The target was the RQC P-site tRNA stabilizing factor from the Terrabacteria group.

Target sequence: MRLDRYLKVSRLIKRRSVAKEVADGGSIFVNGRVAKPSTEVKIGDELELKLGRNIIGVKVVLLLDHADVLQAEEMYEILYQESMTERRS

Starting nanobody, numbered sequentially along the chain: QVQLVESGGGSVQAGGSLRLSCAASGVTGIIKAMGWFRQAPGKQREFVAAIIWSSGNTYYADSVKGRFTITRDNAKNTMYLQMDSLKPEDTAVYYCNALIKGPSGKWVNYWGQGTQVTVSS

Predicted starting complex, target first:
Amino acid sequence: MRLDRYLKVSRLIKRRSVAKEVADGGSIFVNGRVAKPSTEVKIGDELELKLGRNIIGVKVVLLLDHADVLQAEEMYEILYQESMTERRS
Amino acid sequence: QVQLVESGGGSVQAGGSLRLSCAASGVTGIIKAMGWFRQAPGKQREFVAAIIWSSGNTYYADSVKGRFTITRDNAKNTMYLQMDSLKPEDTAVYYCNALIKGPSGKWVNYWGQGTQVTVSS
């Protein structure tokens, strides 16, 4: 499944156009490698999403073509979340 | 070591039924999800069905929805795929898949060797 589609269906990034922009900007990593919107996502992959000041790490659990809100949450498991402040170490 | 073993494959006439089993042995961690994939000759492997181990929630590809049913037996680390109203298009090798979190906290994605399902018209 394409990364941009996975991010949209899983609702990690609600709009596919935004998912493409974030991935093209080098803000998404798949298994530690910078990814493109077209990067293939597989079950068991680890994604890191740098979304503004937030960093979210997830494990890919399911690759659904369509999902409602509750189903979308089962597509991944959150491994870590970080919020960065402007002034910190 | 974790091993996934599929069984229950075979040949049936269109409209018939088969039941696949996948047993996970050697599991020392937590199964997060199990699922079925299939691959027909000359085609890419495609998703069929999945079950989230803790919740029991099930998910299906559109092409099998209403005809296939995935279930689990937690005590045996085994999942099943009941395949009803089989069509020639369901002919493929069916693979068991499991996402397991090991005792070290590492996630591993396991695959079975596959079992052949053949549906003749």

All structures and changes in binding described here came from computation, not measurement.

The first round put methionine in place of Ile52 in the binder's CDR2 and tyrosine in place of Gly102 in CDR3. The modelled interface improved, and this design became the parent. The flexible methionine kept isoleucine's contacts with target Leu62 and Glu74 and also reached Val61, while position 102 made no lasting contact before or after. Elsewhere, binder Asp62 gained a hydrogen bond to target His66, Leu99 a contact with Ile43, and Lys101 a salt bridge to Glu77, although Trp107 left target Leu79. Neither mutation could be credited alone.

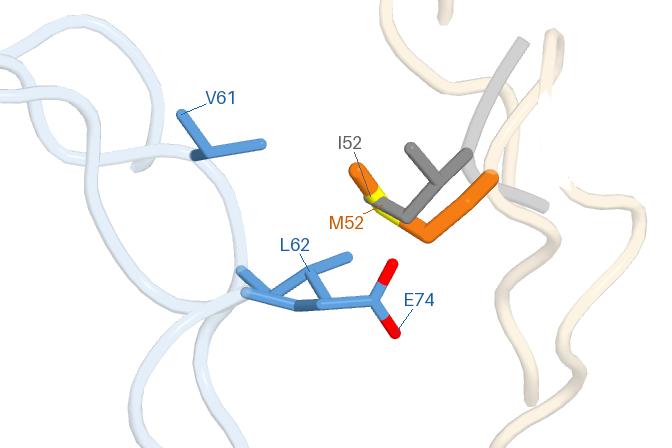
Methionine (orange) in place of Ile52 (gray), beside target Val61, Leu62 and Glu74 (blue). Dashes in these pictures mark polar contacts in a single prediction; the text goes by what most predictions agree on, which may be fewer bonds.

With asparagine in place of Leu99 and tyrosine in place of Trp107, both in CDR3, the modelled interface deteriorated sharply. In the parent, the leucine lay against target Ile43 and Val61, and the tryptophan covered Lys59, Val61 and Glu77. No reliable pose emerged, perhaps because too much nonpolar surface had been removed.

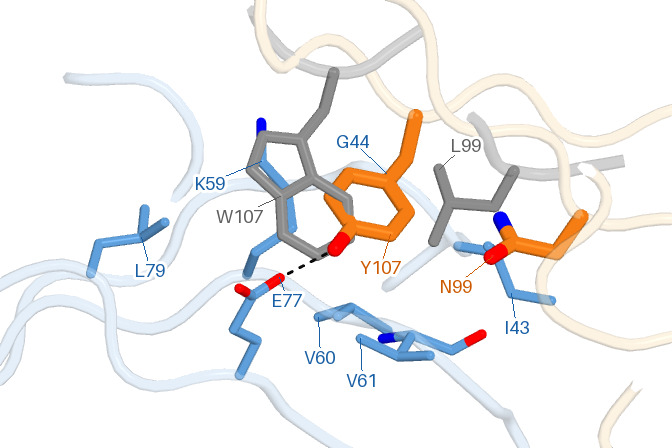
Asparagine in place of Leu99 and tyrosine in place of Trp107, near target Ile43, Lys59, Val61 and Glu77.

Tyrosine in place of Asn109, in CDR3, made the modelled interface deteriorate severely. The asparagine had rested on target Ile43 and hydrogen-bonded to its backbone. The variant could not be placed with confidence, suggesting that this parent did not readily accommodate the ring.

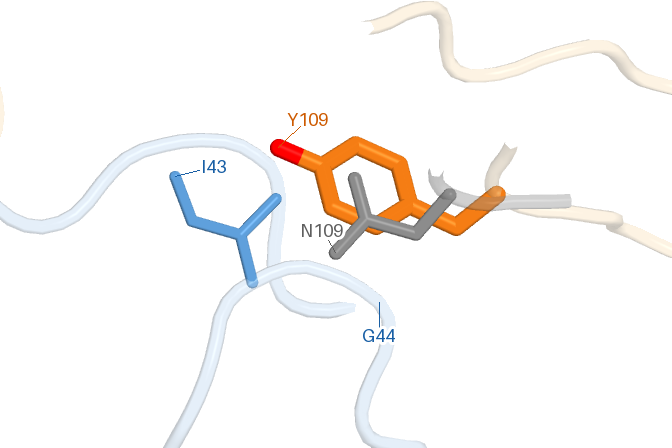
Tyrosine in place of Asn109, beside target Ile43 and Gly44.

Next came glutamine in place of Met52, and the modelled interface deteriorated greatly. Glutamine is similar in length to methionine, but its polar amide was probably a poor partner for target Val61 and Leu62, which methionine had touched. No dependable pose was found.

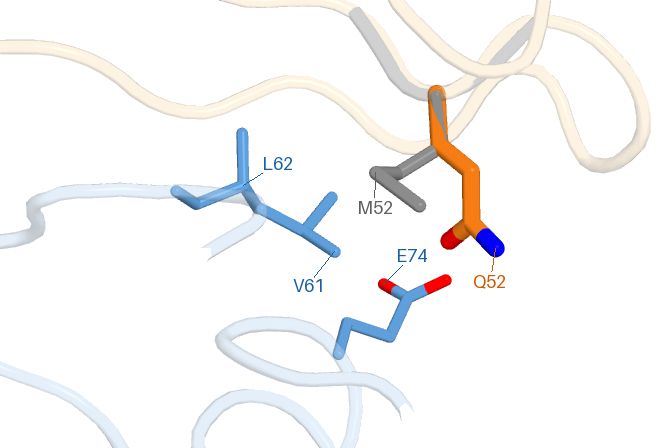
Glutamine in place of Met52, laid onto the parent's pose near target Val61, Leu62 and Glu74.

When phenylalanine in place of Leu99 accompanied isoleucine in place of Asn109, the modelled interface deteriorated. The phenylalanine left target Ile43 and spread across Gly44, Lys59, Val60 and Val61. The isoleucine touched target Ile43 and Gly44, but its side chain could not hydrogen-bond to the backbone. The salt bridges from binder Lys32 and Lys101 to target Glu77 disappeared, as did the bond to His66, so broader packing apparently did not repay the polar losses.

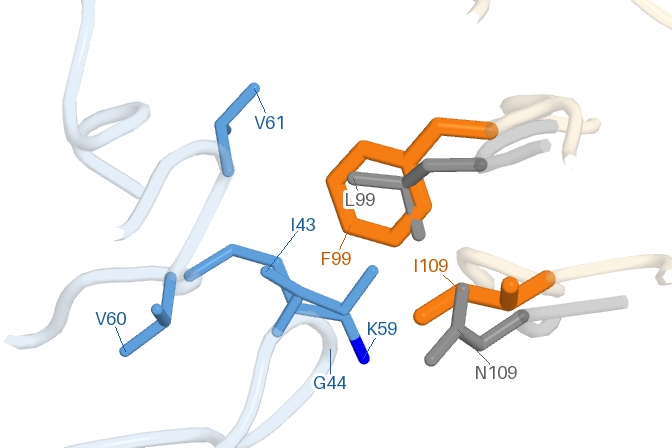
Phenylalanine in place of Leu99 and isoleucine in place of Asn109, near target Ile43, Gly44 and Val61.

Valine in place of Ala33, in CDR1, was paired with tyrosine in place of Asn109. The modelled interface improved, and both mutations were kept. Alanine had only grazed target Val61 and Leu62, whereas the larger valine settled against Val61. The tyrosine lay on target Ile43 without the former hydrogen bond, and binder Trp107 regained target Leu79. Only the valine distinguished this design from the earlier tyrosine variant, so it accounted for that difference, plausibly by filling a small gap.

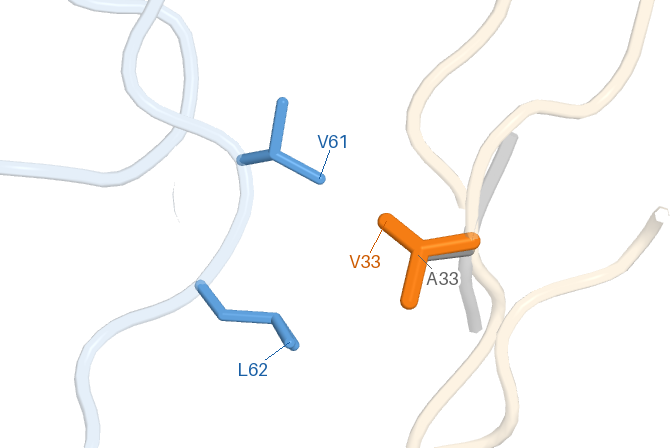
Valine in place of Ala33, beside target Val61 and Leu62.

Leucine in place of Asn57, in CDR2, and phenylalanine in place of Tyr109 brought a steep deterioration of the modelled interface. Leucine could not reproduce asparagine's hydrogen bond to target Glu74, and the ring that had covered Ile43 lost its hydroxyl. With no trustworthy pose, the cause stayed uncertain.

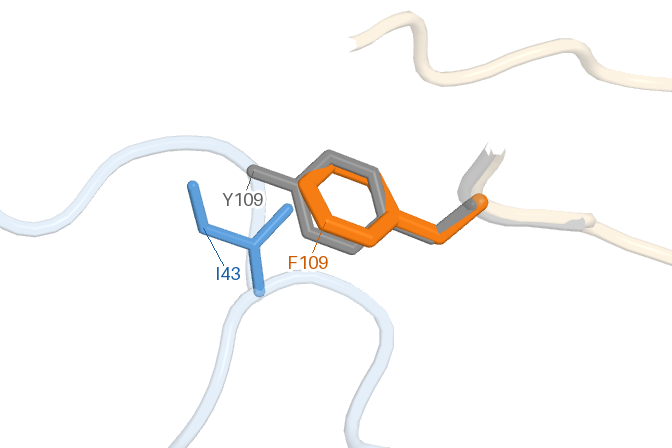
Phenylalanine in place of Tyr109, laid onto the parent's pose near target Ile43.

With tryptophan in place of Val33 and methionine in place of Tyr109, the modelled interface deteriorated badly. Methionine still touched target Ile43, while tryptophan traded packing on Val61 for a bond to its backbone and contacts with Ile43 and Leu62. However, binder Met52 lost target Val61 and Leu62, and framework Phe37 lost Ile43. The bulky indole may have crowded out its neighbours.

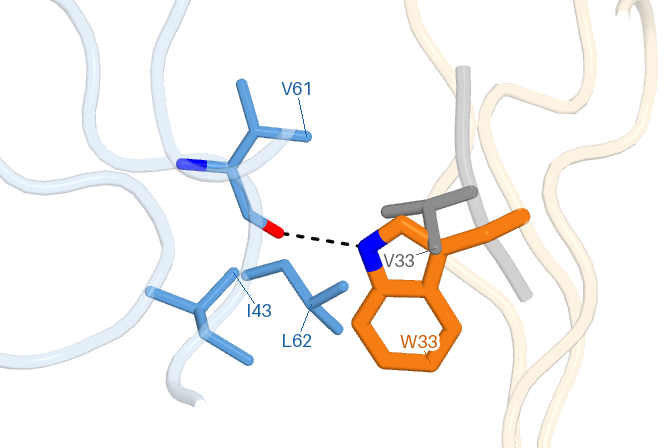
Tryptophan in place of Val33, near target Ile43, Val61 and Leu62.

Serine in place of Asn97, in CDR3, improved the modelled interface and was carried forward. Neither residue touched the target steadily, and binder Phe37 and Asp62 lost their respective contacts with target Ile43 and His66. The contacts did not explain the gain.

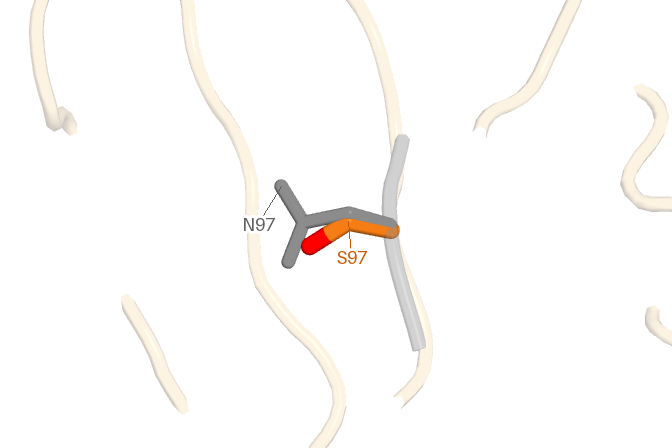
Serine in place of Asn97, with no target residue close enough to draw.

The next round introduced histidine in place of both Lys32, in CDR1, and Tyr109, and the modelled interface deteriorated. His32 touched target Val61 but gave up the salt bridge to Glu77, while His109 lay on Ile43 and bonded to its backbone. Binder Phe37 and Asp62 recovered their contacts, but Ser55 lost its bond to target Glu74 and Lys101 its bridge to Glu77. The losses at the glutamates probably outweighed the gains.

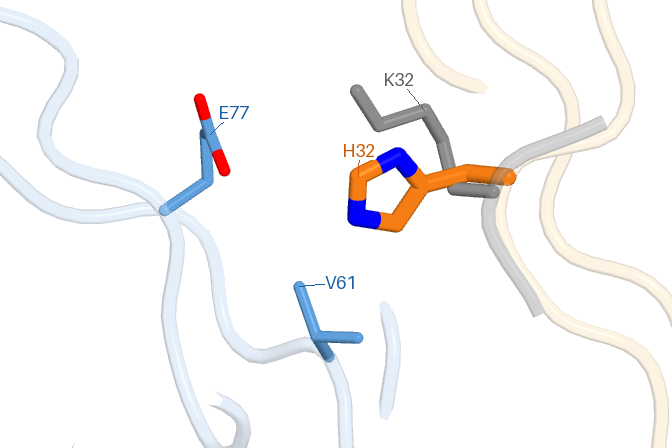
Histidine in place of Lys32, near target Val61 and Glu77.

Threonine in place of both Val33 and CDR2's Ser55 caused a large deterioration in the modelled interface. Thr55 preserved the hydrogen bond to target Glu74, while Thr33 touched Leu62 instead of Val61. Exchanging a methyl for a hydroxyl may have suited that nonpolar patch poorly, although neither mutation was tested alone.

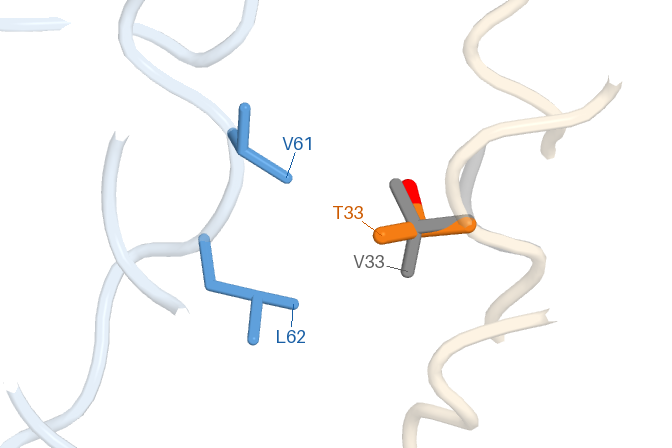
Threonine in place of Val33, beside target Val61 and Leu62.

Given alanine in place of Val33 and aspartate in place of Tyr109, the modelled interface deteriorated sharply. No pose was convincing. The pair shortened the side chain facing target Val61 and set a charge where a ring had covered Ile43, both plausible costs.

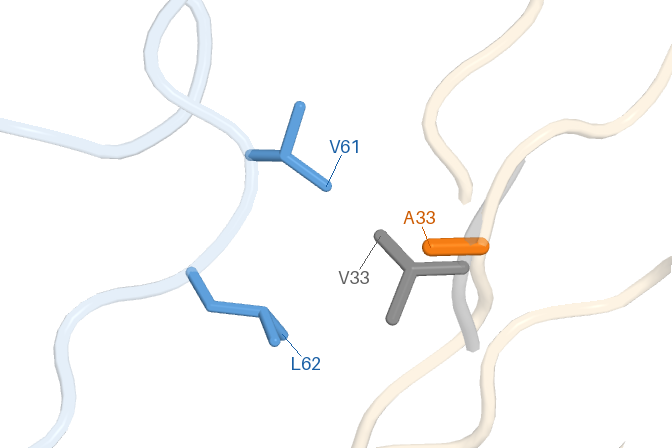
Alanine in place of Val33, beside target Val61 and Leu62.

Isoleucine in place of Leu99 came with aspartate in place of Trp107, and the modelled interface deteriorated severely. The pose was left uncertain. Aspartate lacked the broad face that had covered target Lys59, Val61, Glu77 and Leu79, and may have repelled Glu77. Any effect of isoleucine's different branching could not be separated.

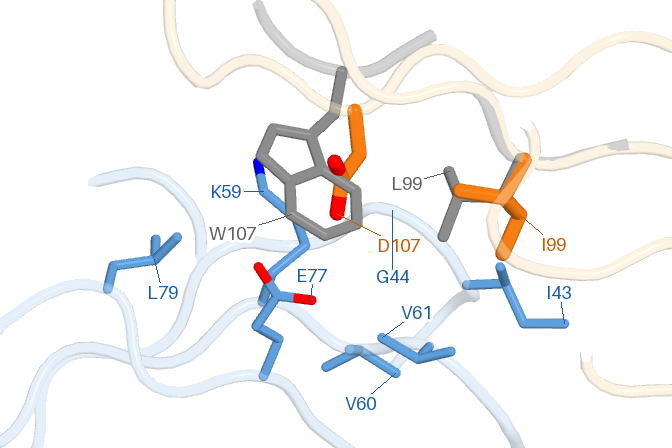
Isoleucine in place of Leu99 and aspartate in place of Trp107, laid onto the parent's pose near target Ile43, Val61 and Glu77.

Serine in place of Gly29, in CDR1, together with tyrosine in place of Trp107 made the modelled interface deteriorate. Position 29 had no stable contact either way. Tyrosine retained target Lys59, Glu77 and Leu79 and hydrogen-bonded to Glu77, but missed Val61. Binder Lys101 lost its salt bridge, though Asp62 regained target His66. The smaller ring seemed an incomplete substitute.

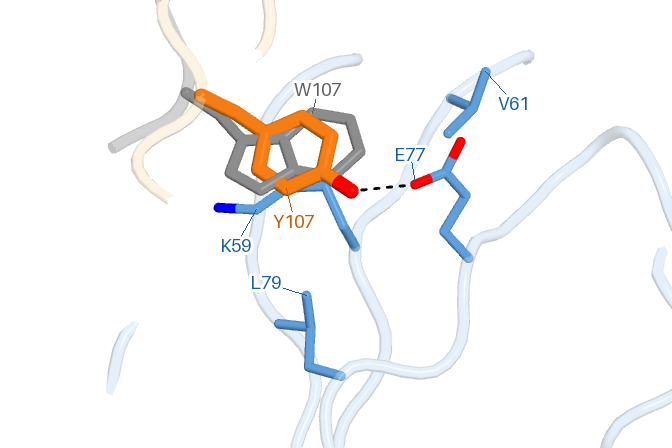
Tyrosine in place of Trp107, near target Lys59, Val61, Glu77 and Leu79.

With histidine in place of Leu99, the modelled interface deteriorated greatly. No reliable pose remained, and this single mutation suggested that target Ile43 and Val61 favored leucine's hydrocarbon over a polar ring.

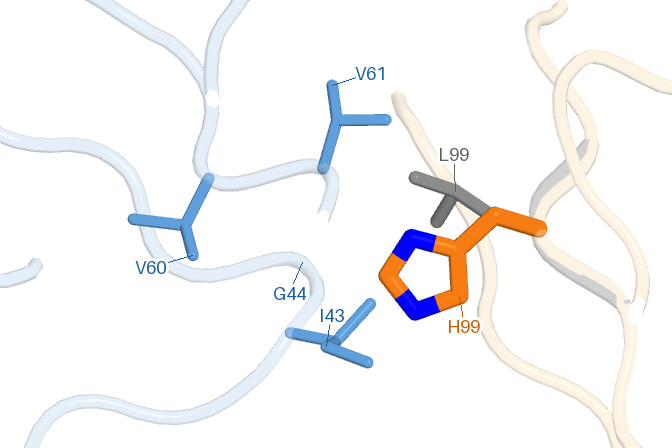
Histidine in place of Leu99, laid onto the parent's pose near target Ile43 and Val61.

Another round combined phenylalanine in place of Tyr59, in CDR2, with methionine in place of Leu99. The modelled interface deteriorated steeply. Phenylalanine kept the contacts with target Leu62, Leu64, Gln71 and Glu74 but lacked the hydroxyl that had bonded to Glu74. Methionine held target Val61 and lost Ile43. Binder Ser55 lost its bond to Glu74, Asn57 its packing there, and Trp107 its contact with target Leu79, so the cost may have been spread across the site.

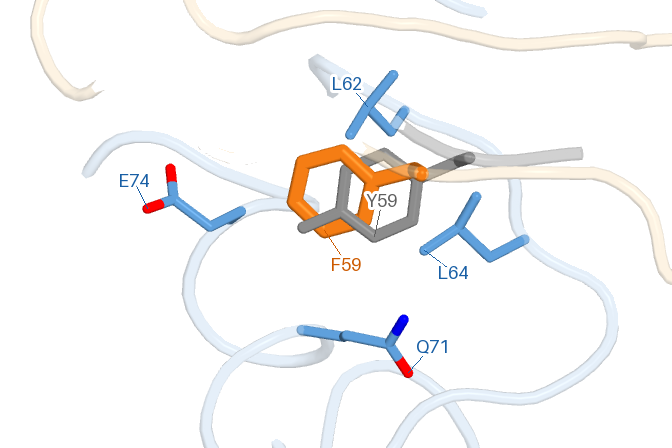
Phenylalanine in place of Tyr59, near target Leu62, Leu64, Gln71 and Glu74.

Asparagine in place of Tyr59 and tyrosine in place of Trp107 led the modelled interface to deteriorate badly. The binder could not be confidently positioned, possibly because both of these broad aromatic contacts had been cut back.

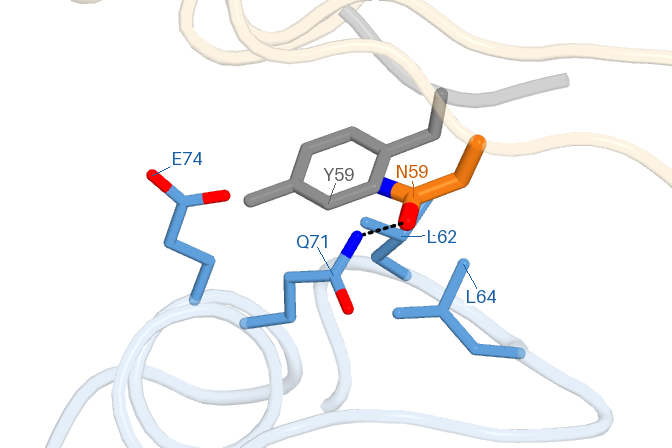
Asparagine in place of Tyr59, near target Leu62, Leu64, Gln71 and Glu74.

With arginine in place of Met52 and asparagine in place of Trp107, the modelled interface deteriorated severely. Both original residues had touched target Val61, and no dependable pose survived their replacement. Arginine might have paired with target Glu74, but the lost nonpolar cover probably mattered more.

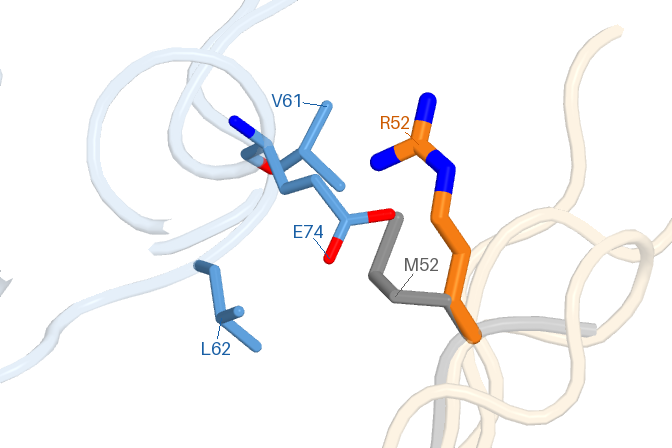
Arginine in place of Met52, laid onto the parent's pose near target Val61, Leu62 and Glu74.

The best design came from the ninth round and carried Val33, Met52, Ser97, Tyr102 and Tyr109. Its modelled interface was confidently predicted and greatly improved over the start.

Its sequence was: QVQLVESGGGSVQAGGSLRLSCAASGVTGIIKVMGWFRQAPGKQREFVAAIMWSSGNTYYADSVKGRFTITRDNAKNTMYLQMDSLKPEDTAVYYCSALIKYPSGKWVYYWGQGTQVTVSS

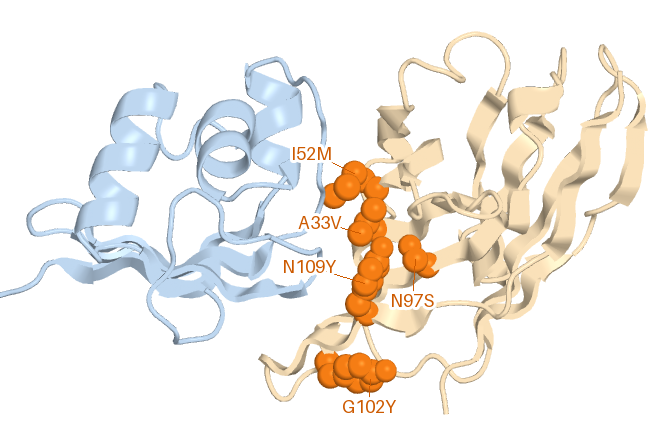
The whole complex, with the target pale blue, the binder pale orange and side chains differing from the start as orange spheres.

The predictions favored a binder that covered target Ile43 and Val61 with well-fitted nonpolar side chains: valine at 33, methionine at 52, leucine at 99 and tryptophan at 107. Tyrosine at 109 served alongside Val33, but not alongside alanine. Around this patch, they favored hydrogen bonds from binder Ser55, Asn57 and Tyr59 to target Glu74, with the Tyr59 ring over Leu62 and Leu64, and salt bridges from binder Lys32 and Lys101 to target Glu77. Serine was preferred to asparagine at 97 for reasons the contacts did not show.

The predictions disfavored designs that put polar or charged groups against the nonpolar patch, a very bulky residue at 33 or a smaller one at 59 or 107, or that gave up bonds to the two glutamates for extra packing. Because most mutations came in pairs, the clearest warnings against polarity were glutamine at 52 and histidine at 99, each tested alone.